Scientist: The target is a bacterial YlxR family protein, possibly just one domain. Where does the antibody fragment sit on it?

Target: MAKARRTPVRTCVACRQEAGKGELIRLVRTRDGAVTLDRTGRASGRGAYVHADGACLEVARKKRSIERALRAGMPPELWSEIGA

Starting design: VH: EVQLVESGGGLVQPGGSLRLSCAASGFTDPFDYIHWVRQAPGKGLEWVARIWVYGGGTRYADSVKGRFTISADTSKNTAYLQMNSLRAEDTAVYYCSRALLLRKNILDVWGQGTLVTVSS VL: DIQMTQSPSSLSASVGDRVTITCRASQDISHYLAWYQQKPGKAPKLLIYSASTLQSGVPSRFSGSRSGTDFTLTISSLQPEDFATYYCQQDYSRHWTFGQGTKVEIK

Colleague: Across helices, strands and loops that include the target's C-terminus. Binder residues are marked HC or LC for heavy or light chain, numbered sequentially along each; unmarked residues are the target's. All structures and binding effects here are predictions, not experimental results. The best design so far is the template, and each trial is compared with it.

Scientist: What does HC Lys104His + LC Tyr32Glu do?

Colleague: Predicted affinity falls. LC Tyr32, in CDR-L1, lies against Gly54, Glu58 and Ala84 and hydrogen-bonds to Glu58. Glutamate keeps only Gly54 and may be repelled by Glu58. HC His104, in CDR-H3, gains backbone hydrogen bonds to Ser80 and Glu81, yet the pair still loses.

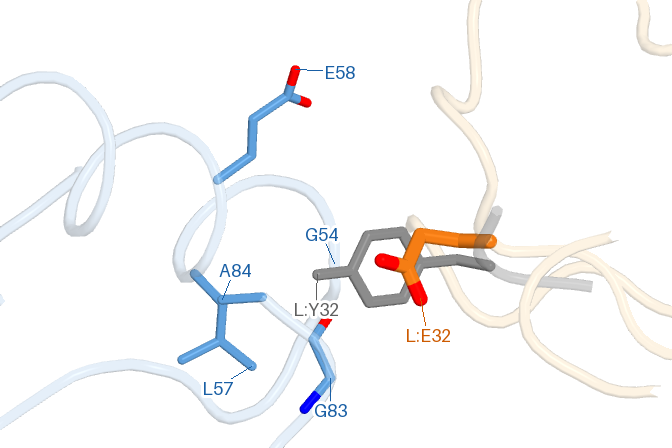
LC Tyr32Glu near Gly54, Glu58 and Ala84, with the old side chain gray, the new one orange and target residues blue. These views use one predicted model apiece and draw its polar contacts as dashes; a bond that most other predictions lack is treated as absent in the text.

Scientist: And HC Asp29Arg + HC Trp52Tyr + HC Lys104Arg?

Colleague: It ranks worse. HC Arg104 reaches Leu57, Ile82 and Gly83, where lysine had no lasting contact, and HC 29 stays unengaged. In CDR-H2, HC Tyr52 trades tryptophan's contacts with Lys21 and Gly22 for Ile25, a possible cost.

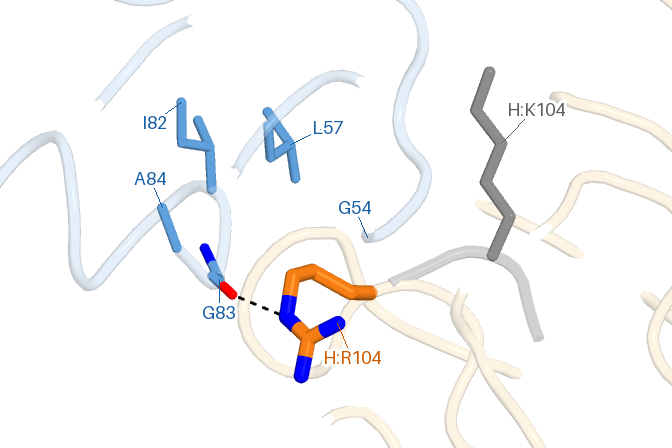
HC Lys104Arg near Leu57, Ile82 and Gly83, with the old binder laid onto the new pose.

Scientist: What about HC Gly55Arg alone?

Colleague: Predicted affinity rises sharply, and this becomes the template. Glycine made no stable contact from CDR-H2. Arginine hydrogen-bonds to the Lys21 and Leu24 backbone and rests against Gly22 and Thr40; its long reach and multiple donors probably suit exposed carbonyls. HC Arg50 also gains a salt bridge with Glu23, and HC Trp52 gains Leu24 and Ile25.

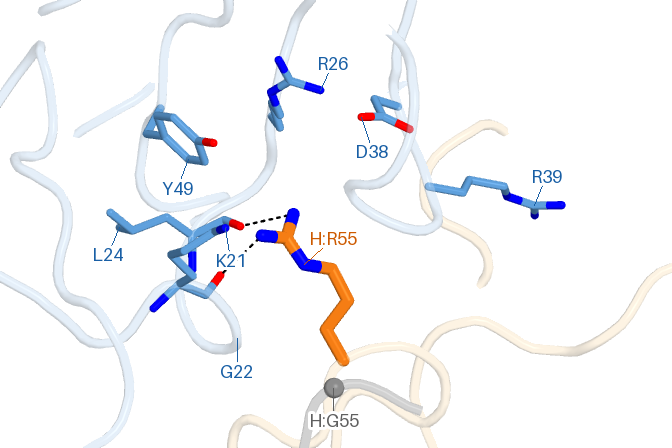
HC Gly55Arg near Lys21, Gly22 and Leu24.

Scientist: How does HC Arg55Lys + LC Tyr32Arg + LC Tyr92Arg fare?

Colleague: It ranks far worse, with no reliable binding pose. The mutations replace the backbone-binding arginine and both rings covering Gly54, but without trustworthy contacts none can be singled out.

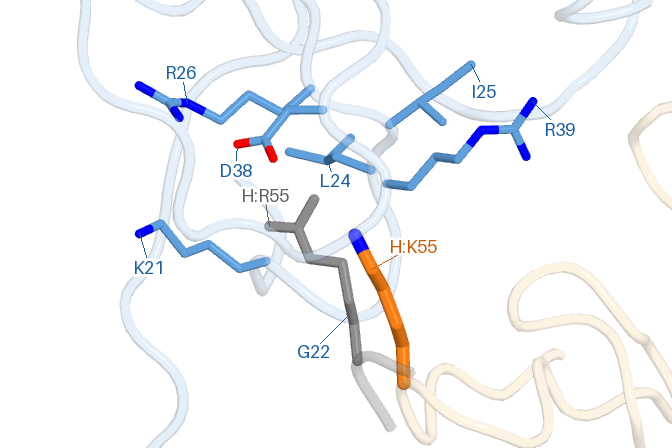
HC Arg55Lys near Lys21, Gly22 and Leu24.

Scientist: Next, HC Arg55Gly + HC Leu100Asp + HC Asp108Glu?

Colleague: That is predicted to impair binding greatly. HC Asp100 forms a salt bridge with Arg39, which leucine only grazed, and HC 108 stays out of contact. Glycine forfeits all of HC Arg55's interactions, the likeliest cause given what that arginine achieved alone.

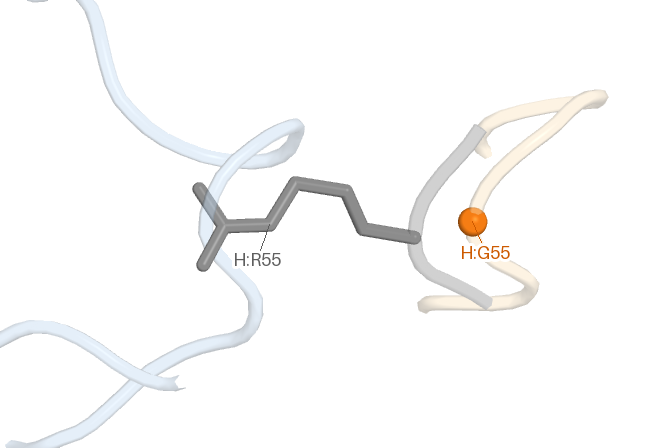
HC Arg55Gly, with the old binder laid onto the new pose and no target residue close enough to draw.

Scientist: What happens with HC Tyr54Asp + LC Asp91Ile + LC Tyr92Met?

Colleague: Predicted affinity falls, and the mutated positions don't show why. The CDR-L3 hydrogen bonds to Gly54 and Ala55 survive, being backbone to backbone, and HC 54 still only brushes Arg39. Elsewhere, HC Arg50 loses Glu23 and LC Ser30 loses Glu58.

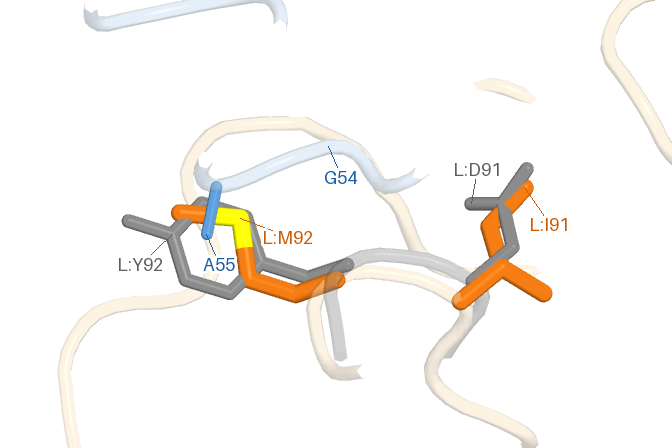
LC Tyr92Met and LC Asp91Ile beside Gly54 and Ala55.

Scientist: And LC Tyr32Trp + LC Ser93Met?

Colleague: The ranking is essentially unchanged, so the template stays. Tryptophan preserves tyrosine's contacts, including the Glu58 hydrogen bond, and adds Leu57 and Gly83. LC Met93, like serine, hardly reaches the target. The larger ring seems to fit without an evident benefit.

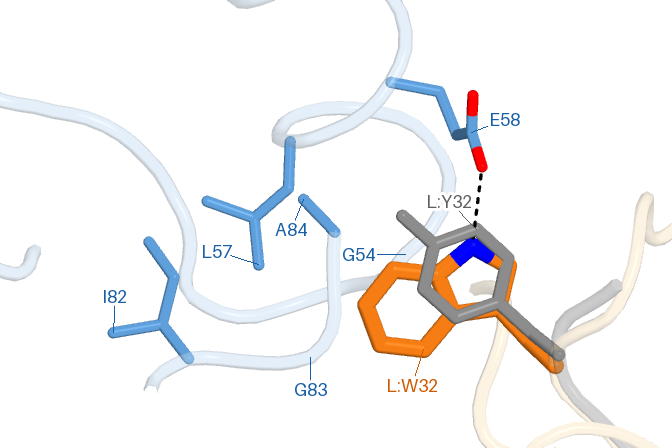
LC Tyr32Trp near Gly54, Leu57, Glu58 and Gly83.

Scientist: What of HC Asp32Asn + LC Tyr32Val?

Colleague: Predicted affinity holds about level, and neither is kept. HC Asn32 gives up a salt bridge with Arg39, while LC Val32 loses Glu58 but still covers Gly54 and Ala84. The Glu58 hydrogen bond looks dispensable, though new contacts, such as HC Leu101 with Ile82, may compensate.

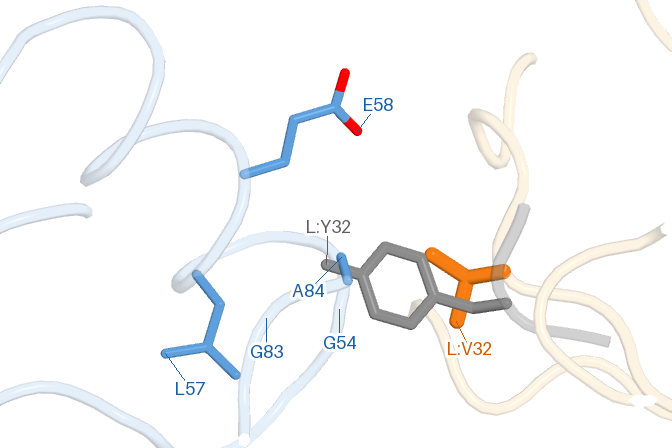
LC Tyr32Val near Gly54, Glu58 and Ala84.

Scientist: And LC Tyr32Asn by itself?

Colleague: Predicted affinity falls steeply. Asparagine only skims Gly54, Glu58 and Gly83, and LC Ser30 loses Glu58 too. Since tyrosine, tryptophan and valine all cover Gly54 and Ala84, I infer that this patch prefers a nonpolar surface to a small polar group.

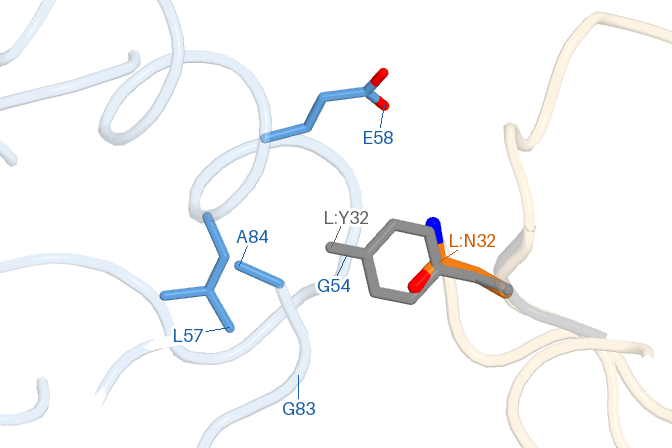
LC Tyr32Asn near Gly54, Glu58 and Gly83.

Scientist: How about HC Leu102Ser + LC Tyr92Phe?

Colleague: The pair ranks better and is carried forward. LC Phe92 keeps tyrosine's packing and backbone bonds with Gly54 and Ala55. HC Ser102 gives up leucine's contact with Leu37 and only grazes Glu81, while HC Leu101 gains Ile82. A smaller residue may let CDR-H3 settle differently, but neither mutation is tested alone.

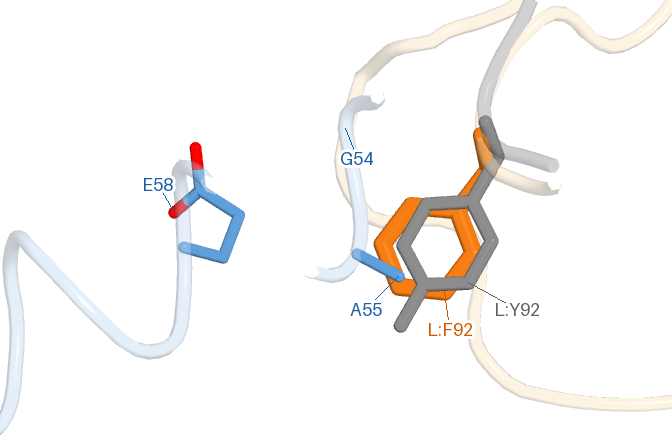
LC Tyr92Phe beside Gly54, Ala55 and Glu58.

Scientist: What does HC Tyr54Ser do?

Colleague: It is predicted to impair binding, although tyrosine had no persistent contact and serine merely brushes Arg39. HC Phe31 loses Leu37 and Arg39, and HC Trp52 loses Gly22, despite gains elsewhere. The ring may help position its neighbors.

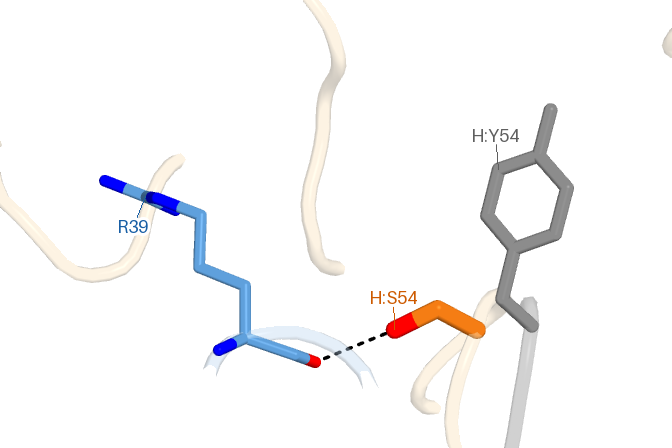
HC Tyr54Ser near Arg39.

Scientist: And HC Phe31His + HC Lys104Gly + LC Tyr32Phe?

Colleague: It ranks worse, and each position sheds contacts. In CDR-H1, histidine loses phenylalanine's hold on Ile25, Leu37 and Arg39. Glycine cannot replace lysine's packing on Ser80 and Gly83 or its hydrogen bond to the Ala84 backbone. LC Phe32 retains only Gly54, so a ring alone doesn't guarantee covering Ala84.

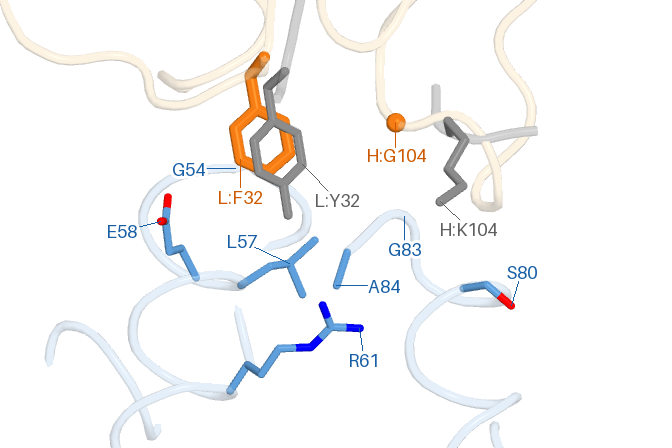
LC Tyr32Phe and HC Lys104Gly near Gly54, Glu58, Ser80 and Ala84.

Scientist: What about HC Pro30Gly + HC Arg55Gly + LC Phe92Tyr?

Colleague: Predicted affinity falls. HC Pro30 rested against Arg39, and HC Arg55, in this template, touched Gly22 and hydrogen-bonded to the Arg39 backbone. The glycines do none of this and may loosen their loops. LC 92 keeps its contacts, which points toward the HC mutations.

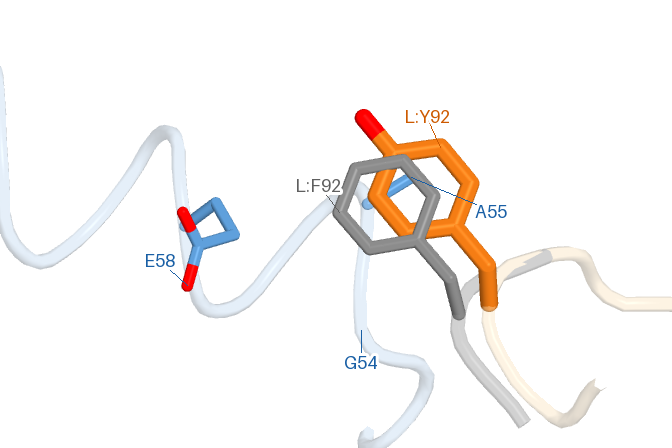
LC Phe92Tyr beside Gly54, Ala55 and Glu58.

Scientist: Then HC Arg55Thr + HC Ser102Thr + LC Arg94Ser?

Colleague: That ranks worse. HC Thr55 touches Thr40 but makes no backbone hydrogen bond, and HC Thr102 moves against Glu81. LC Ser94, short and neutral, loses arginine's hydrogen bond to His51 and salt bridge with Asp53. Either missing arginine could account for it.

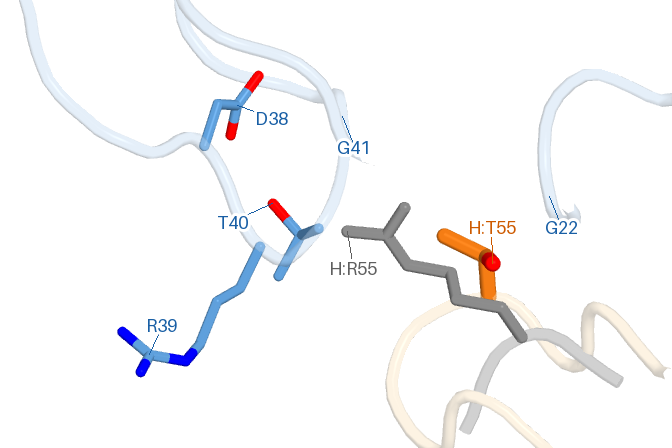
HC Arg55Thr near Gly22, Arg39 and Thr40.

Scientist: And HC Arg55Tyr + HC Ser102Ile?

Colleague: Predicted affinity falls a long way. HC Tyr55 still hydrogen-bonds to the Arg39 backbone but leaves Gly22, as does neighboring HC Gly57. HC Ile102 puts hydrocarbon against charged Glu81, where serine made only slight contact. Both could contribute.

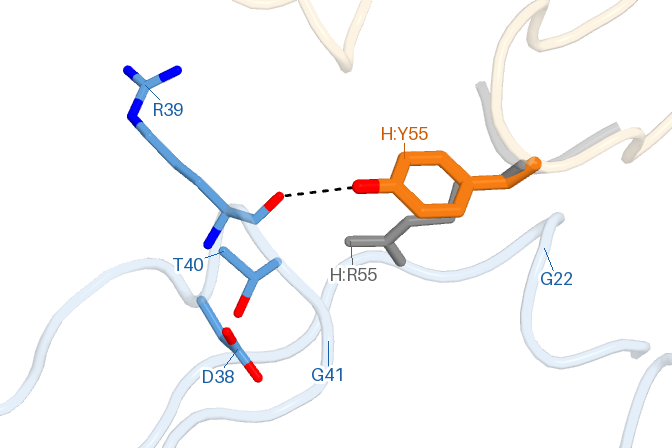
HC Arg55Tyr near Gly22, Arg39 and Thr40.

Scientist: How does HC Trp52Asn + LC Phe92Tyr do?

Colleague: It is predicted to impair binding. Tryptophan's broad ring spans Gly22 through Ile25, whereas asparagine just grazes Gly22. LC 92 again keeps its contacts, so the lost ring is the likelier cause.

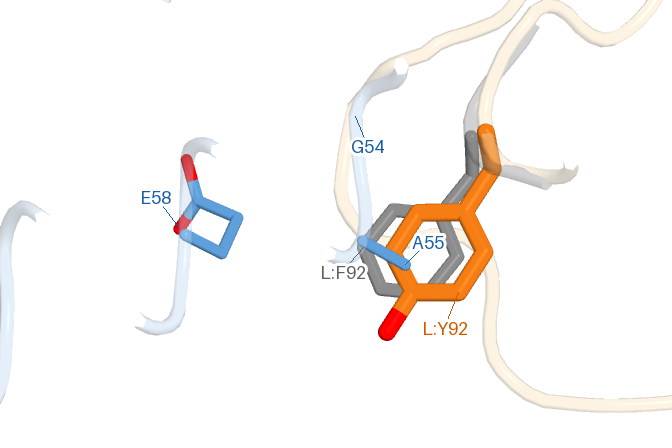
LC Phe92Tyr beside Gly54, Ala55 and Glu58.

Scientist: What about HC Phe31Arg alone?

Colleague: It ranks worse. Arginine holds none of phenylalanine's contacts with Ile25, Leu37 and Arg39, and a salt bridge between HC Asp32 and Arg39 doesn't make up for it. Two greasy side chains beside a positive one probably favor a nonpolar ring, which fits the histidine result too.

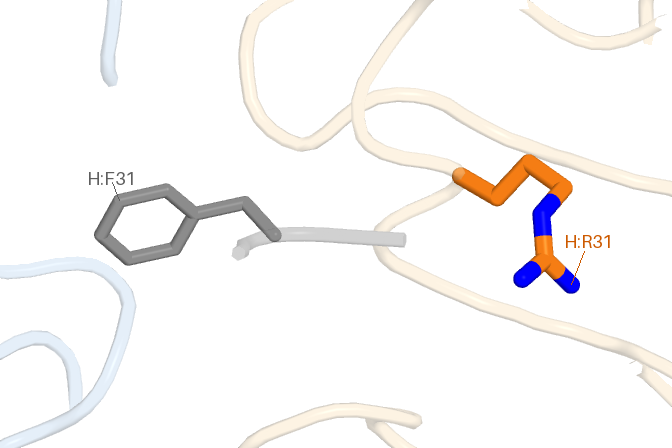
HC Phe31Arg, with the old binder laid onto the new pose and no target residue close enough to draw.

Scientist: And HC Leu100Asn + HC Ile106Val + LC Asp91Asn?

Colleague: Predicted affinity rises, making this the template. Neither HC position has lasting target contact before or after, and LC 91 still only skims Gly54. However, HC Ser102 gains a hydrogen bond to the Glu81 backbone, and HC Lys104 gains one to Ser80. The effect may come through loop shape, with no single mutation creditable.

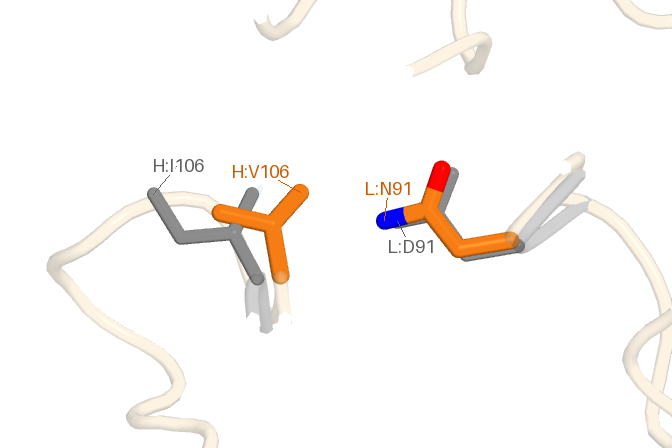
LC Asp91Asn and HC Ile106Val, with no target residue close enough to draw.

Scientist: Which design is best overall?

Colleague: That one, carrying HC Gly55Arg + HC Leu100Asn + HC Leu102Ser + HC Ile106Val + LC Asp91Asn + LC Tyr92Phe. It ranks far better than the start, with a confidently predicted interface.

Final design: VH: EVQLVESGGGLVQPGGSLRLSCAASGFTDPFDYIHWVRQAPGKGLEWVARIWVYRGGTRYADSVKGRFTISADTSKNTAYLQMNSLRAEDTAVYYCSRANLSRKNVLDVWGQGTLVTVSS VL: DIQMTQSPSSLSASVGDRVTITCRASQDISHYLAWYQQKPGKAPKLLIYSASTLQSGVPSRFSGSRSGTDFTLTISSLQPEDFATYYCQQNFSRHWTFGQGTKVEIK

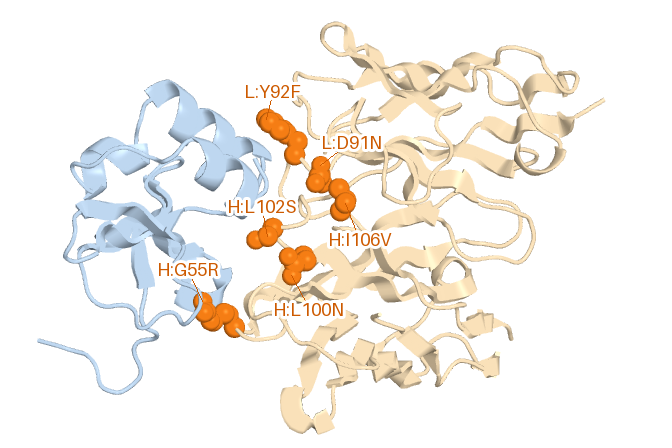
The whole final complex, with the target pale blue, the binder pale orange and side chains that differ from the start as orange spheres.

Scientist: So what does this target want from a binder?

Colleague: The predictions most clearly favor arginine at HC 55, touching Gly22 and donating hydrogen bonds to nearby target backbone. They favor nonpolar cover from HC Phe31 on Ile25 and Leu37, HC Trp52 across Gly22 to Ile25, and LC Tyr32 on Gly54 and Ala84, where tryptophan or valine also seems tolerated. LC Phe92 adds packing and backbone bonds at Gly54 and Ala55.

With less isolated evidence, they favor small, polar HC Ser102 beside Glu81, HC Lys104 at the C-terminus, and LC Arg94 at His51 and Asp53. They argue against replacing HC Arg55, putting small polar or charged residues at LC 32, making HC 31 polar, and shrinking HC Trp52 or HC Tyr54, even though the latter makes little direct contact.